Substitutions in a nanobody designed against a BolA family regulator

The target is a BolA family transcriptional regulator from Gammaproteobacteria.

Target sequence: MTADEIKALLEAGIPDAEIHVEGEGSKYTVTVVTDRFEGMRPVAKQQLVYGPLNPHIATGEIHAVSMRTLTREEWRKIKLFS

Starting nanobody, numbered sequentially like the target: QVQLQESGGGLVQPGGSLRLSCSASGSISHILGMGWYRQALGKQRELVANIESDGYLTYIDSVKGRFTISRDNAKNMVYLQMNSLKPEDTAVYFCNALKEIPGRPHLSTDYWGQGTQVTVSS

Backbone model:
């Protein structure tokens, strides 16, 4: 799959989130920014991101995904220092 | 890299039990959690159970009271005890590990095993 296709899946599945996708081939880093993550444990955040992607992981279209799961406050701090 | 190896799958009658094992090797520092997913034929992969590094447990509703996840940190093993098995539990079961990338804030990645088949039929 392309990075743009992955972004479209995540935007459709998490409509209030800001989505960034980097990478190519079968390895991608996705950045998902939403305040829905507030108070969530690591597995809950992972499951929120996996929801839209699961059909394509199952088929092997997506092999490896790294995730940055951030609230907007956390994202703002990272952008400020980068 | 984290390498995950599942074992313990098989064919069992309804009401029976199986115990799945997952061994982790390689770069196993900074694991946030390990767990089990399953995928039935023609279905999406779904979470079954997860144990986080601090011991927090998650189960999907359909397996609560029947399945128990546990971990042996000394052996880097995670187990899924499956009791009172039903035909709808038939699936390939995959071990998963979620690892935080050191020095990269909020960045994590998943590793997957090859899967082990569990078949529940009379």
């Amino acid at each position: 799959m392309t990075a743009d296709e992955i972004k479209a899946l995540l935007e459709a599945g998490i409509p209030d989130a800001e989505i960034h996708v980097e990478g190519e081939g079968s390895k991608y880093t996705v950045t998902v920014v939403t305040d829905r993550f507030e108070g969530m444990r690591p597995v809950a955040k992972q499951q929120l991101v996996y929801g839209p992607l699961n059909p394509h992981i199952a088929t092997g279209e997506i092999h490896a995904v790294s995730m940055r799961t951030l609230t907007r406050e956390e994202w703002r701090k990272i952008k400020l220092f980068s | 890299q984290v390498q995950l190896q599942e074992s313990g799958g098989g064919l069992v009658q309804p009401g029976g039990s199986l115990r799945l094992s997952c061994s982790a090797s390689g770069s196993i520092s900074h694991i946030l959690g390990m767990g089990w997913y399953r995928q039935a034929l023609g279905k999406q992969r779904e979470l079954v159970a997860n144990i986080e590094s601090d011991g927090y447990l998650t189960y999907i509703d359909s397996v609560k009271g029947r399945f128990t996840i546990s971990r042996d940190n000394a052996k880097n093993m995670v187990y899924l005890q499956m009791n009172s098995l039903k035909p709808e539990d038939t699936a390939v079961y995959f071990c998963n590990a979620l690892k935080e990338i050191p020095g990269r804030p909020h960045l994590s990645t998943d590793y997957w095993g090859q899967g082990t088949q569990v078949t529940v039929s009379s």

Every structure and binding outcome described here is a computational prediction, not a measurement.

The first variant changes L to M at position 107 of the starting nanobody, which serves as the parent. L107, in CDR3, rests against S66, M67 and R68 on a target strand. The substitution is predicted to make no difference to binding. Methionine keeps the contact with target R68 and trades the others for T29, suggesting that the site accepts more than one hydrophobic shape.

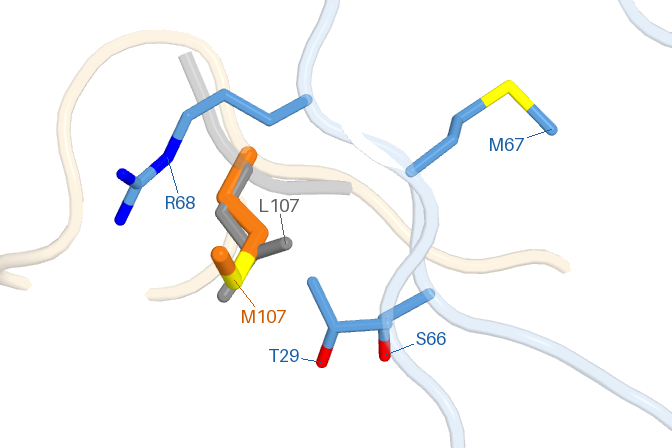
L to M at position 107 beside target T29, S66, M67 and R68, with the old side chain gray, the new one orange and the target residues blue. These views use one predicted model apiece and draw its polar contacts as dashes; some don't hold up in repeat predictions, and the text doesn't count them.

In CDR2, E52 and D54 both form salt bridges with R41, on a target loop. The next variant changes E to W at position 52 and D to L at position 54. In terms of predicted binding, this is a large step backward from the parent. No reliable complex emerges, plausibly because neither new side chain can balance the arginine's charge.

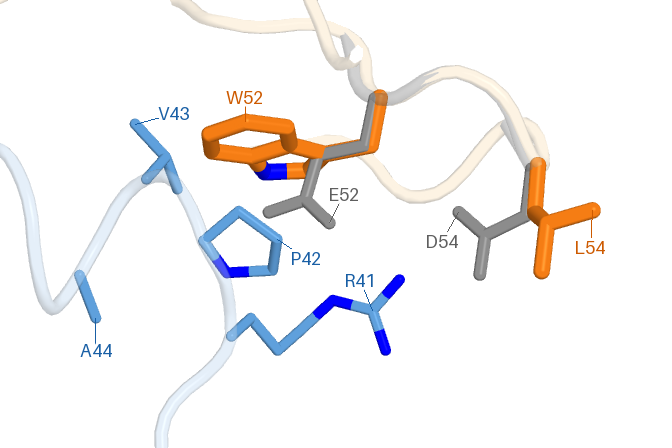
E to W at position 52 and D to L at position 54, overlaid on the parent's pose near target R41 and V43.

Two CDR3 substitutions follow, N to D at position 96 and D to K at position 110. N96 only grazes target Q46 and Y50, whereas D110 hydrogen bonds to both of these helix residues. Predicted binding strength seems level with the parent's. D96 makes no lasting contact, K110 lies against both residues and still bonds to Q46, and the nanobody's Y37 loses its hydrogen bonds to target Q46 and Q47. A negative charge at position 110 appears dispensable.

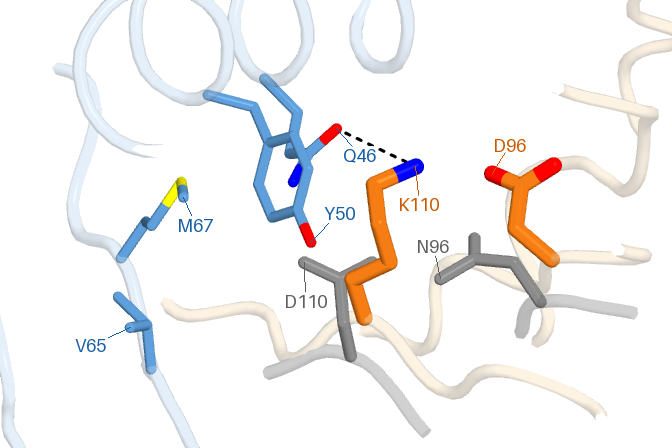
N to D at position 96 and D to K at position 110, with target Q46 and Y50.

The nanobody's S108 forms a backbone hydrogen bond with the backbone of target M67. Judged against the parent, S to N at position 108 confers no change in predicted binding. The bond persists, as might be expected of one that does not use the side chain.

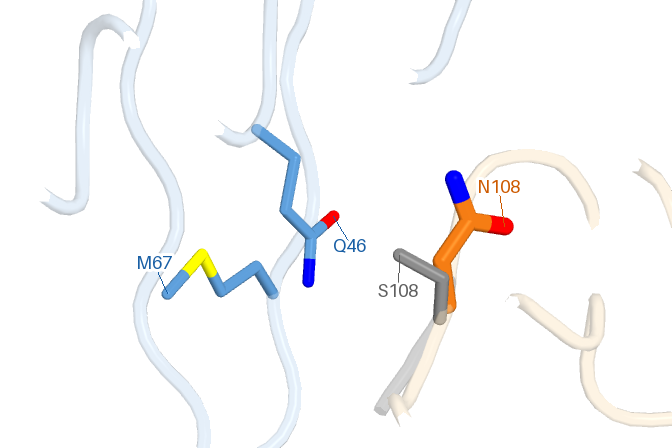
S to N at position 108, with target Q46 and M67.

Its CDR3 neighbor T109 hydrogen bonds to target S66 and to the backbone of V65. Changing T to E at position 109 is expected to leave binding as it is. Glutamate keeps the bond to S66 and gives up the one to V65, which therefore seems inessential.

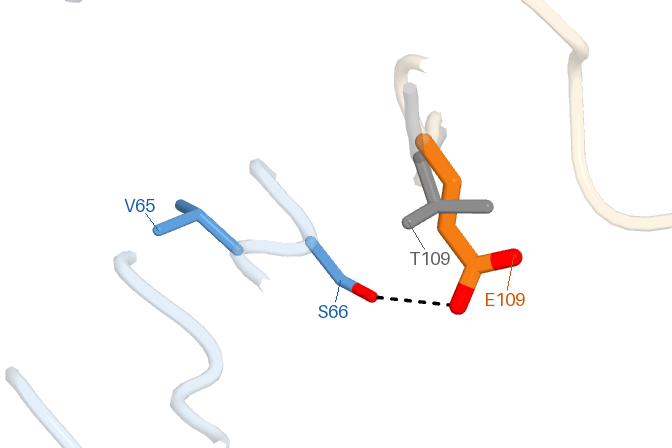
T to E at position 109, with target V65 and S66.

Another variant replaces the acidic partners of target R41, with E to I at position 52 and D to A at position 54. For binding, the pair is predicted to be a major setback relative to the parent. The nanobody has no dependable placement on the target. These side chains are smaller than the tryptophan and leucine tried earlier, so lost charge is a likelier explanation than bulk.

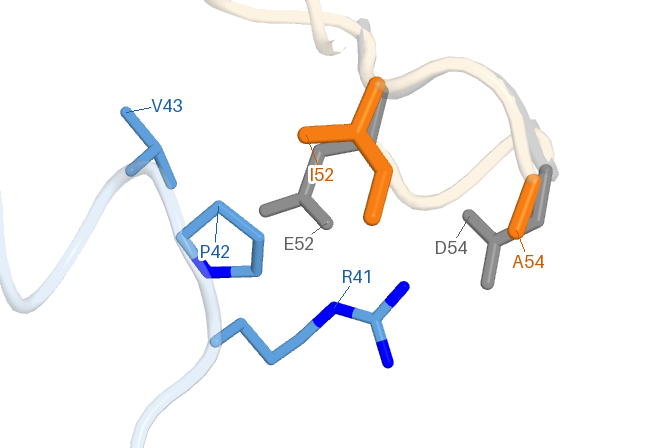
E to I at position 52 and D to A at position 54, overlaid on the parent's pose near target R41 and V43.

E to F at position 52 alters just one of the residues paired with target R41 and leaves the nanobody's D54 in place. Modelled binding strength seems far lower than the parent's, and the binding mode is again unresolved. An aromatic ring can in principle stack against arginine, but here it apparently cannot stand in for the carboxylate.

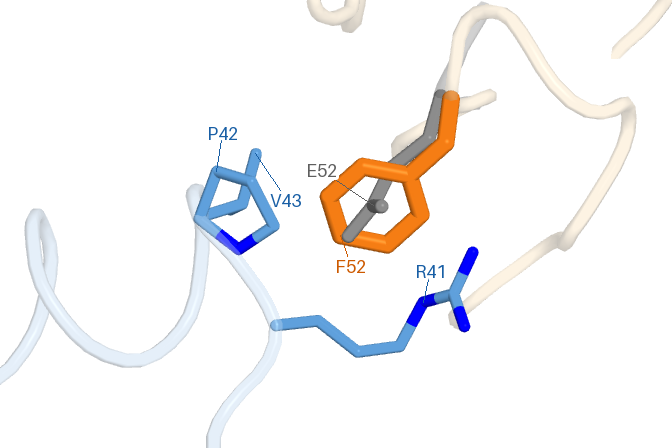
E to F at position 52, with target R41, P42 and V43.

D to N at position 110 puts a neutral amide in place of the acid that hydrogen bonds to target Q46 and Y50. Compared with the parent, it confers no change in computed binding. Asparagine bonds only to Q46 while still leaning on Y50, another sign that this site does not need the charge.

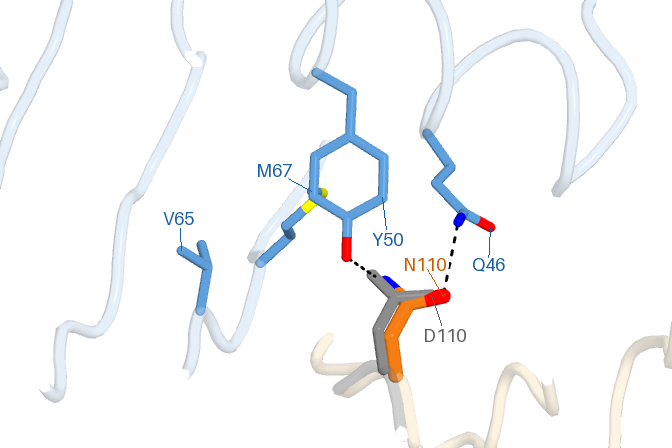
D to N at position 110, with target Q46 and Y50.

The next variant combines N to Y at position 50, E to K at position 52 and N to M at position 96. In the parent, N50 of CDR2 touches target V43, E52 pairs with target R41, and N96 is at the fringe of the interface. The combination is predicted to impair binding severely. No trustworthy complex is found. Lysine facing arginine is the obvious suspect, although the other substitutions may contribute.

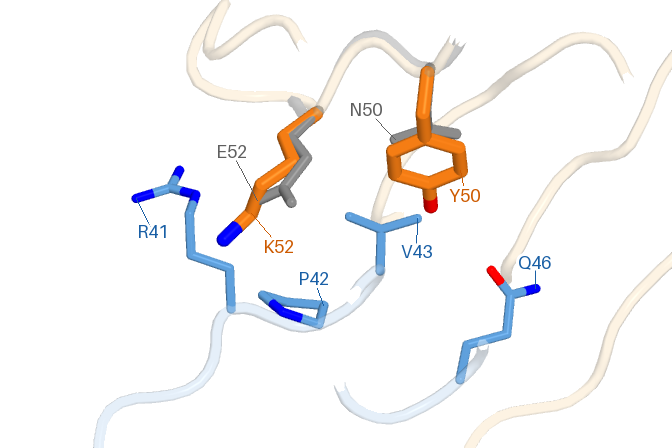
N to Y at position 50 and E to K at position 52, overlaid on the parent's pose near target R41, V43 and Q46.

D to L at position 110 removes the side chain's ability to hydrogen bond with target Q46 and Y50. In terms of predicted binding, it is an improvement over the parent, and this variant becomes the new parent. Leucine nestles against both residues. Since aspartate, asparagine and lysine (the last in a double variant) behave alike, the gain likely comes from covering the tyrosine ring with a nonpolar group that costs little to remove from water.

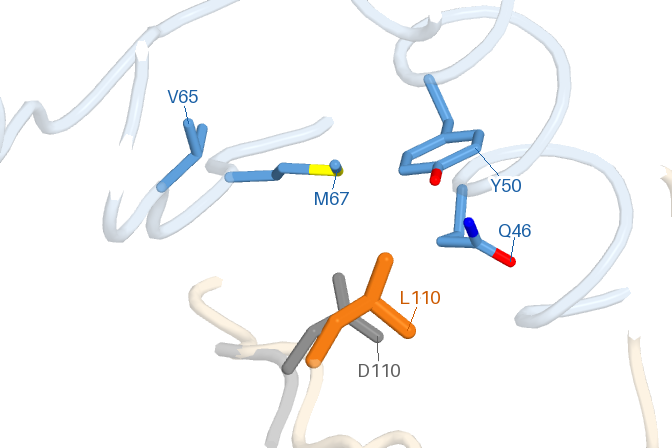
D to L at position 110, with target Q46, Y50, V65 and M67.

On this background come N to I at position 50, E to M at position 52 and L to Y at position 110. N50 contacts target V43, E52 contacts V43 as well as R41, and L110 covers target Q46 and Y50. Predicted binding strength seems much lower than the parent's. No clear binding mode remains. Losing the acid at position 52 could suffice to explain this, so little can be concluded about the other positions.

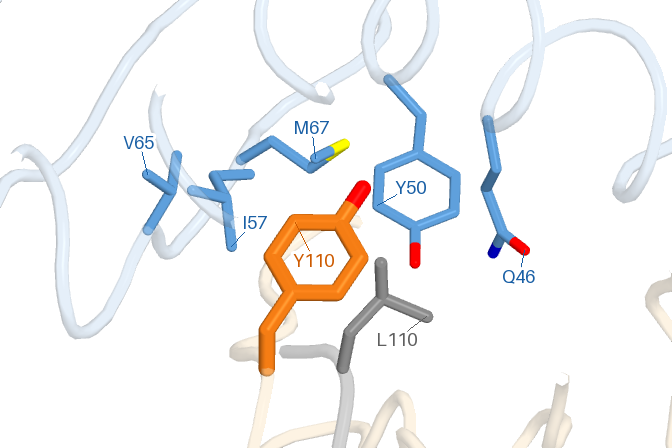
L to Y at position 110, with target Q46, Y50, I57 and M67.

A CDR3 variant changes H to F at position 106, S to Q at position 108 and L to N at position 110. H106 lies against target L70 and E74 and has a backbone bond to T69, S108 pairs with target M67, and L110 sits on target Q46 and Y50. Judged against the parent, the set confers diminished predicted binding. F106 reaches target I78 but loses the T69 bond, Q108 keeps its backbone pairing, and N110 hydrogen bonds to Q46 and Y50. Giving up the leucine is a likely cost, and the lost backbone bond may be another.

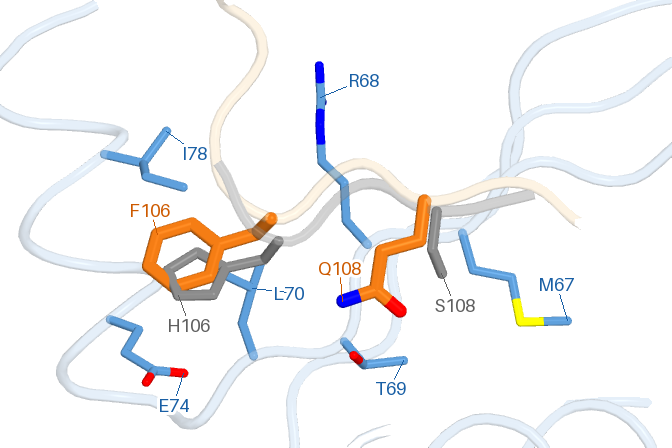
H to F at position 106 and S to Q at position 108, with target M67, T69, L70, E74 and I78.

In CDR2, E52 is paired with target R41 and Y56 rests against the same arginine. Changing E to D at position 52 and Y to H at position 56 is expected to have no effect on binding. D52 keeps the salt bridge but no longer reaches target V43, and H56 adds a hydrogen bond to R41. A shorter side chain seems acceptable at position 52 if it is still acidic, at least alongside this histidine.

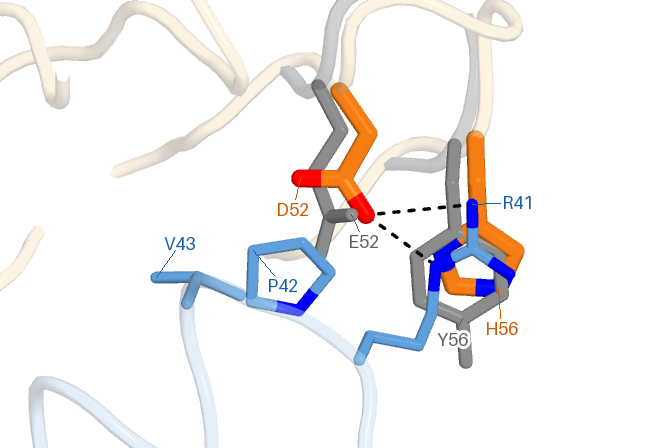
E to D at position 52 and Y to H at position 56, with target R41 and V43.

Next, CDR3 receives R to G at position 104, H to E at position 106 and L to F at position 107. R104 has no stable contact, H106 meets target T69, L70 and E74, and L107 lies along target S66, M67 and R68. In binding terms, the variant is a predicted advance on the parent and takes its place.

E106 keeps the backbone bond to target T69 and forms a salt bridge with target K45, though it also sits near the like charge of E74. F107 adds target T29 to the leucine's contacts. G104 only brushes target R68, but the backbone of the nanobody's G103 now hydrogen bonds to that residue. The salt bridge, the broader ring and a more pliable loop could each help, and their contributions cannot be separated.

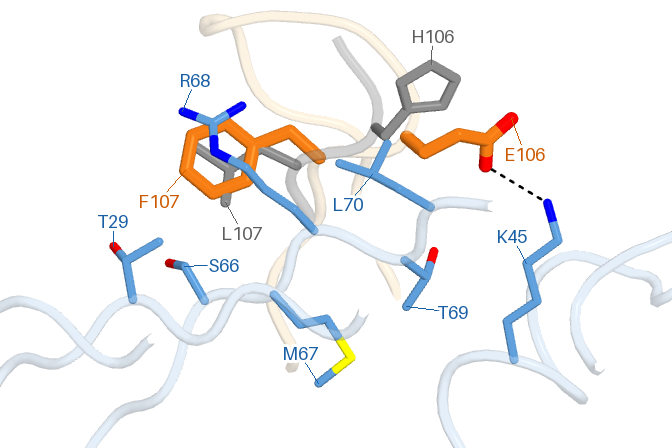
H to E at position 106 and L to F at position 107, with target T29, K45, R68, T69 and L70.

E to Q at position 52 and D to S at position 54 exchange the salt-bridge partners of target R41 for neutral polar residues. Computed binding strength seems far below the parent's. Q52 still lies against target R41 and V43, and S54 makes only slight contact with R41, but both salt bridges are gone. Because glutamine nearly matches glutamate in shape, this is good evidence that the site needs charge and not merely polarity.

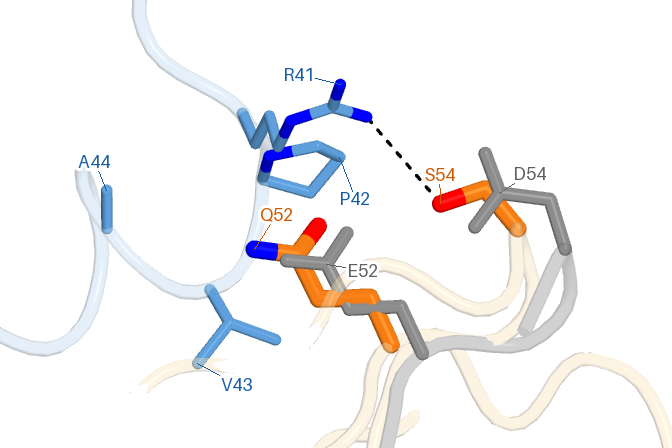
E to Q at position 52 and D to S at position 54, with target R41 and V43.

The nanobody's E52 and E106 pair with target R41 and K45, respectively. Set against the parent, E to W at position 52 with E to Y at position 106 confers greatly diminished predicted binding. The complex cannot be placed with confidence. Every variant lacking an acid at position 52 has fared similarly, so the effect of Y106 is unknown.

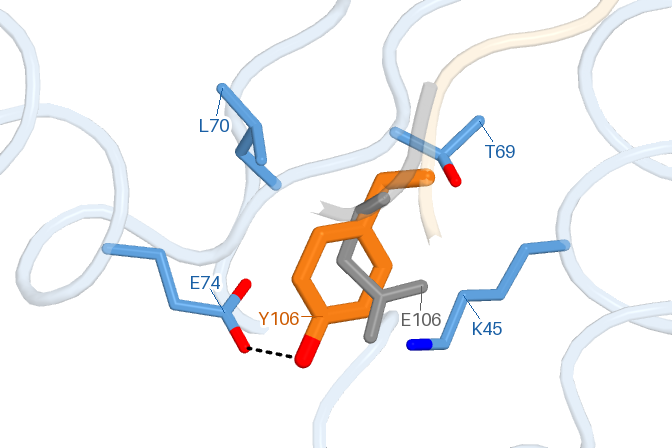
E to Y at position 106, with target K45, T69, L70 and E74.

The following variant changes L to T at position 57 and S to T at position 108. L57, in CDR2, has no regular contact with the target, and S108 makes the backbone bond to target M67. The pair is predicted to improve binding, and it is carried forward in the new parent. T57 stays clear of the target, T108 keeps the same bond, and a few contacts elsewhere disappear, so the contacts do not explain the gain. Threonine's preference for extended backbones may steady the strand pairing, but neither substitution is tested alone.

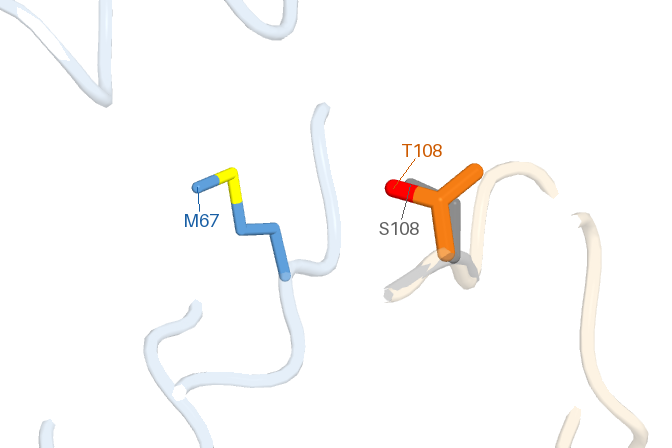
S to T at position 108, with target M67.

D54 forms a salt bridge with target R41, and L98 of CDR3 fits against target V43 and Q46. In terms of predicted binding, D to Y at position 54 with L to I at position 98 is a step backward from the parent. Y54 makes no sustained contact, I98 keeps the leucine's partners, and the nanobody's N50 loses touch with target V43. The missing salt bridge is the likelier cause, although isoleucine's different branching may matter too.

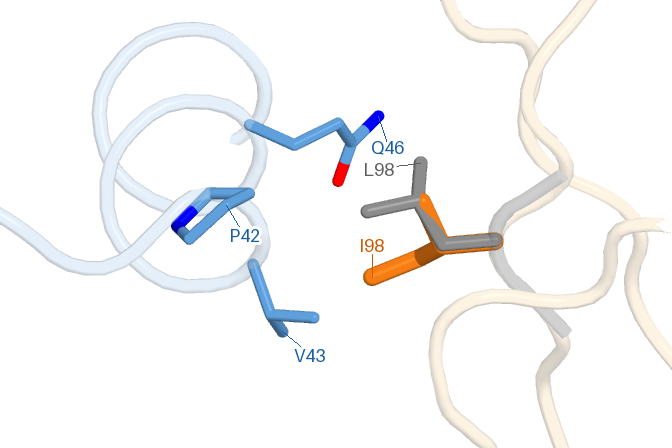
L to I at position 98, with target P42, V43 and Q46.

The best design overall is thus the current parent, carrying T57, G104, E106, F107, T108 and L110. It is predicted to bind far better than the starting nanobody, and its modelled interface is of moderate confidence.

Final sequence: QVQLQESGGGLVQPGGSLRLSCSASGSISHILGMGWYRQALGKQRELVANIESDGYTTYIDSVKGRFTISRDNAKNMVYLQMNSLKPEDTAVYFCNALKEIPGGPEFTTLYWGQGTQVTVSS

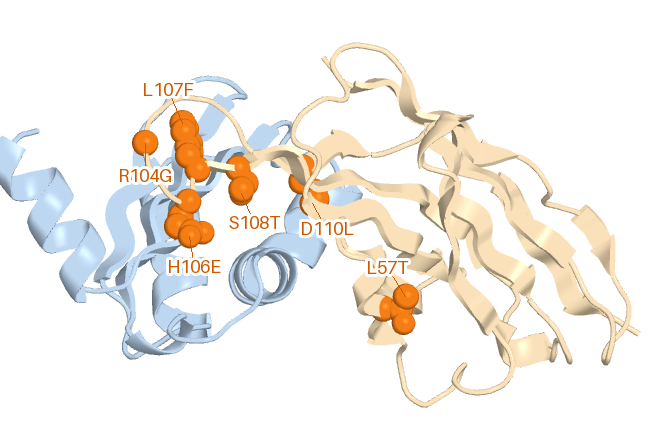
The whole final complex, with the target pale blue, the binder pale orange and the side chains that differ from the start as orange spheres.

Above all, the predictions favor negative charge facing target R41. Nanobody position 52 calls for an acid, and an aspartate at position 54 appears to support it. On the target helix bearing Q46 and Y50, they favor leucine at nanobody position 110 over the polar residues tried, with the nanobody's L98, Y37 and W112 covering adjacent surface.

Along the target strand, the favored CDR3 pairs its backbone with target M67 and T69 through positions 108 and 106. It places a glutamate at position 106 near target K45 and a phenylalanine at position 107 across the strand, with glycine at position 104 and threonine at positions 57 and 108, although these choices are supported only in combination. Positions 107 to 109 each tolerate some variation. The changes to avoid are neutral or positive residues at position 52 and, less certainly, removal of the acid at position 54 or a return to a polar residue at position 110.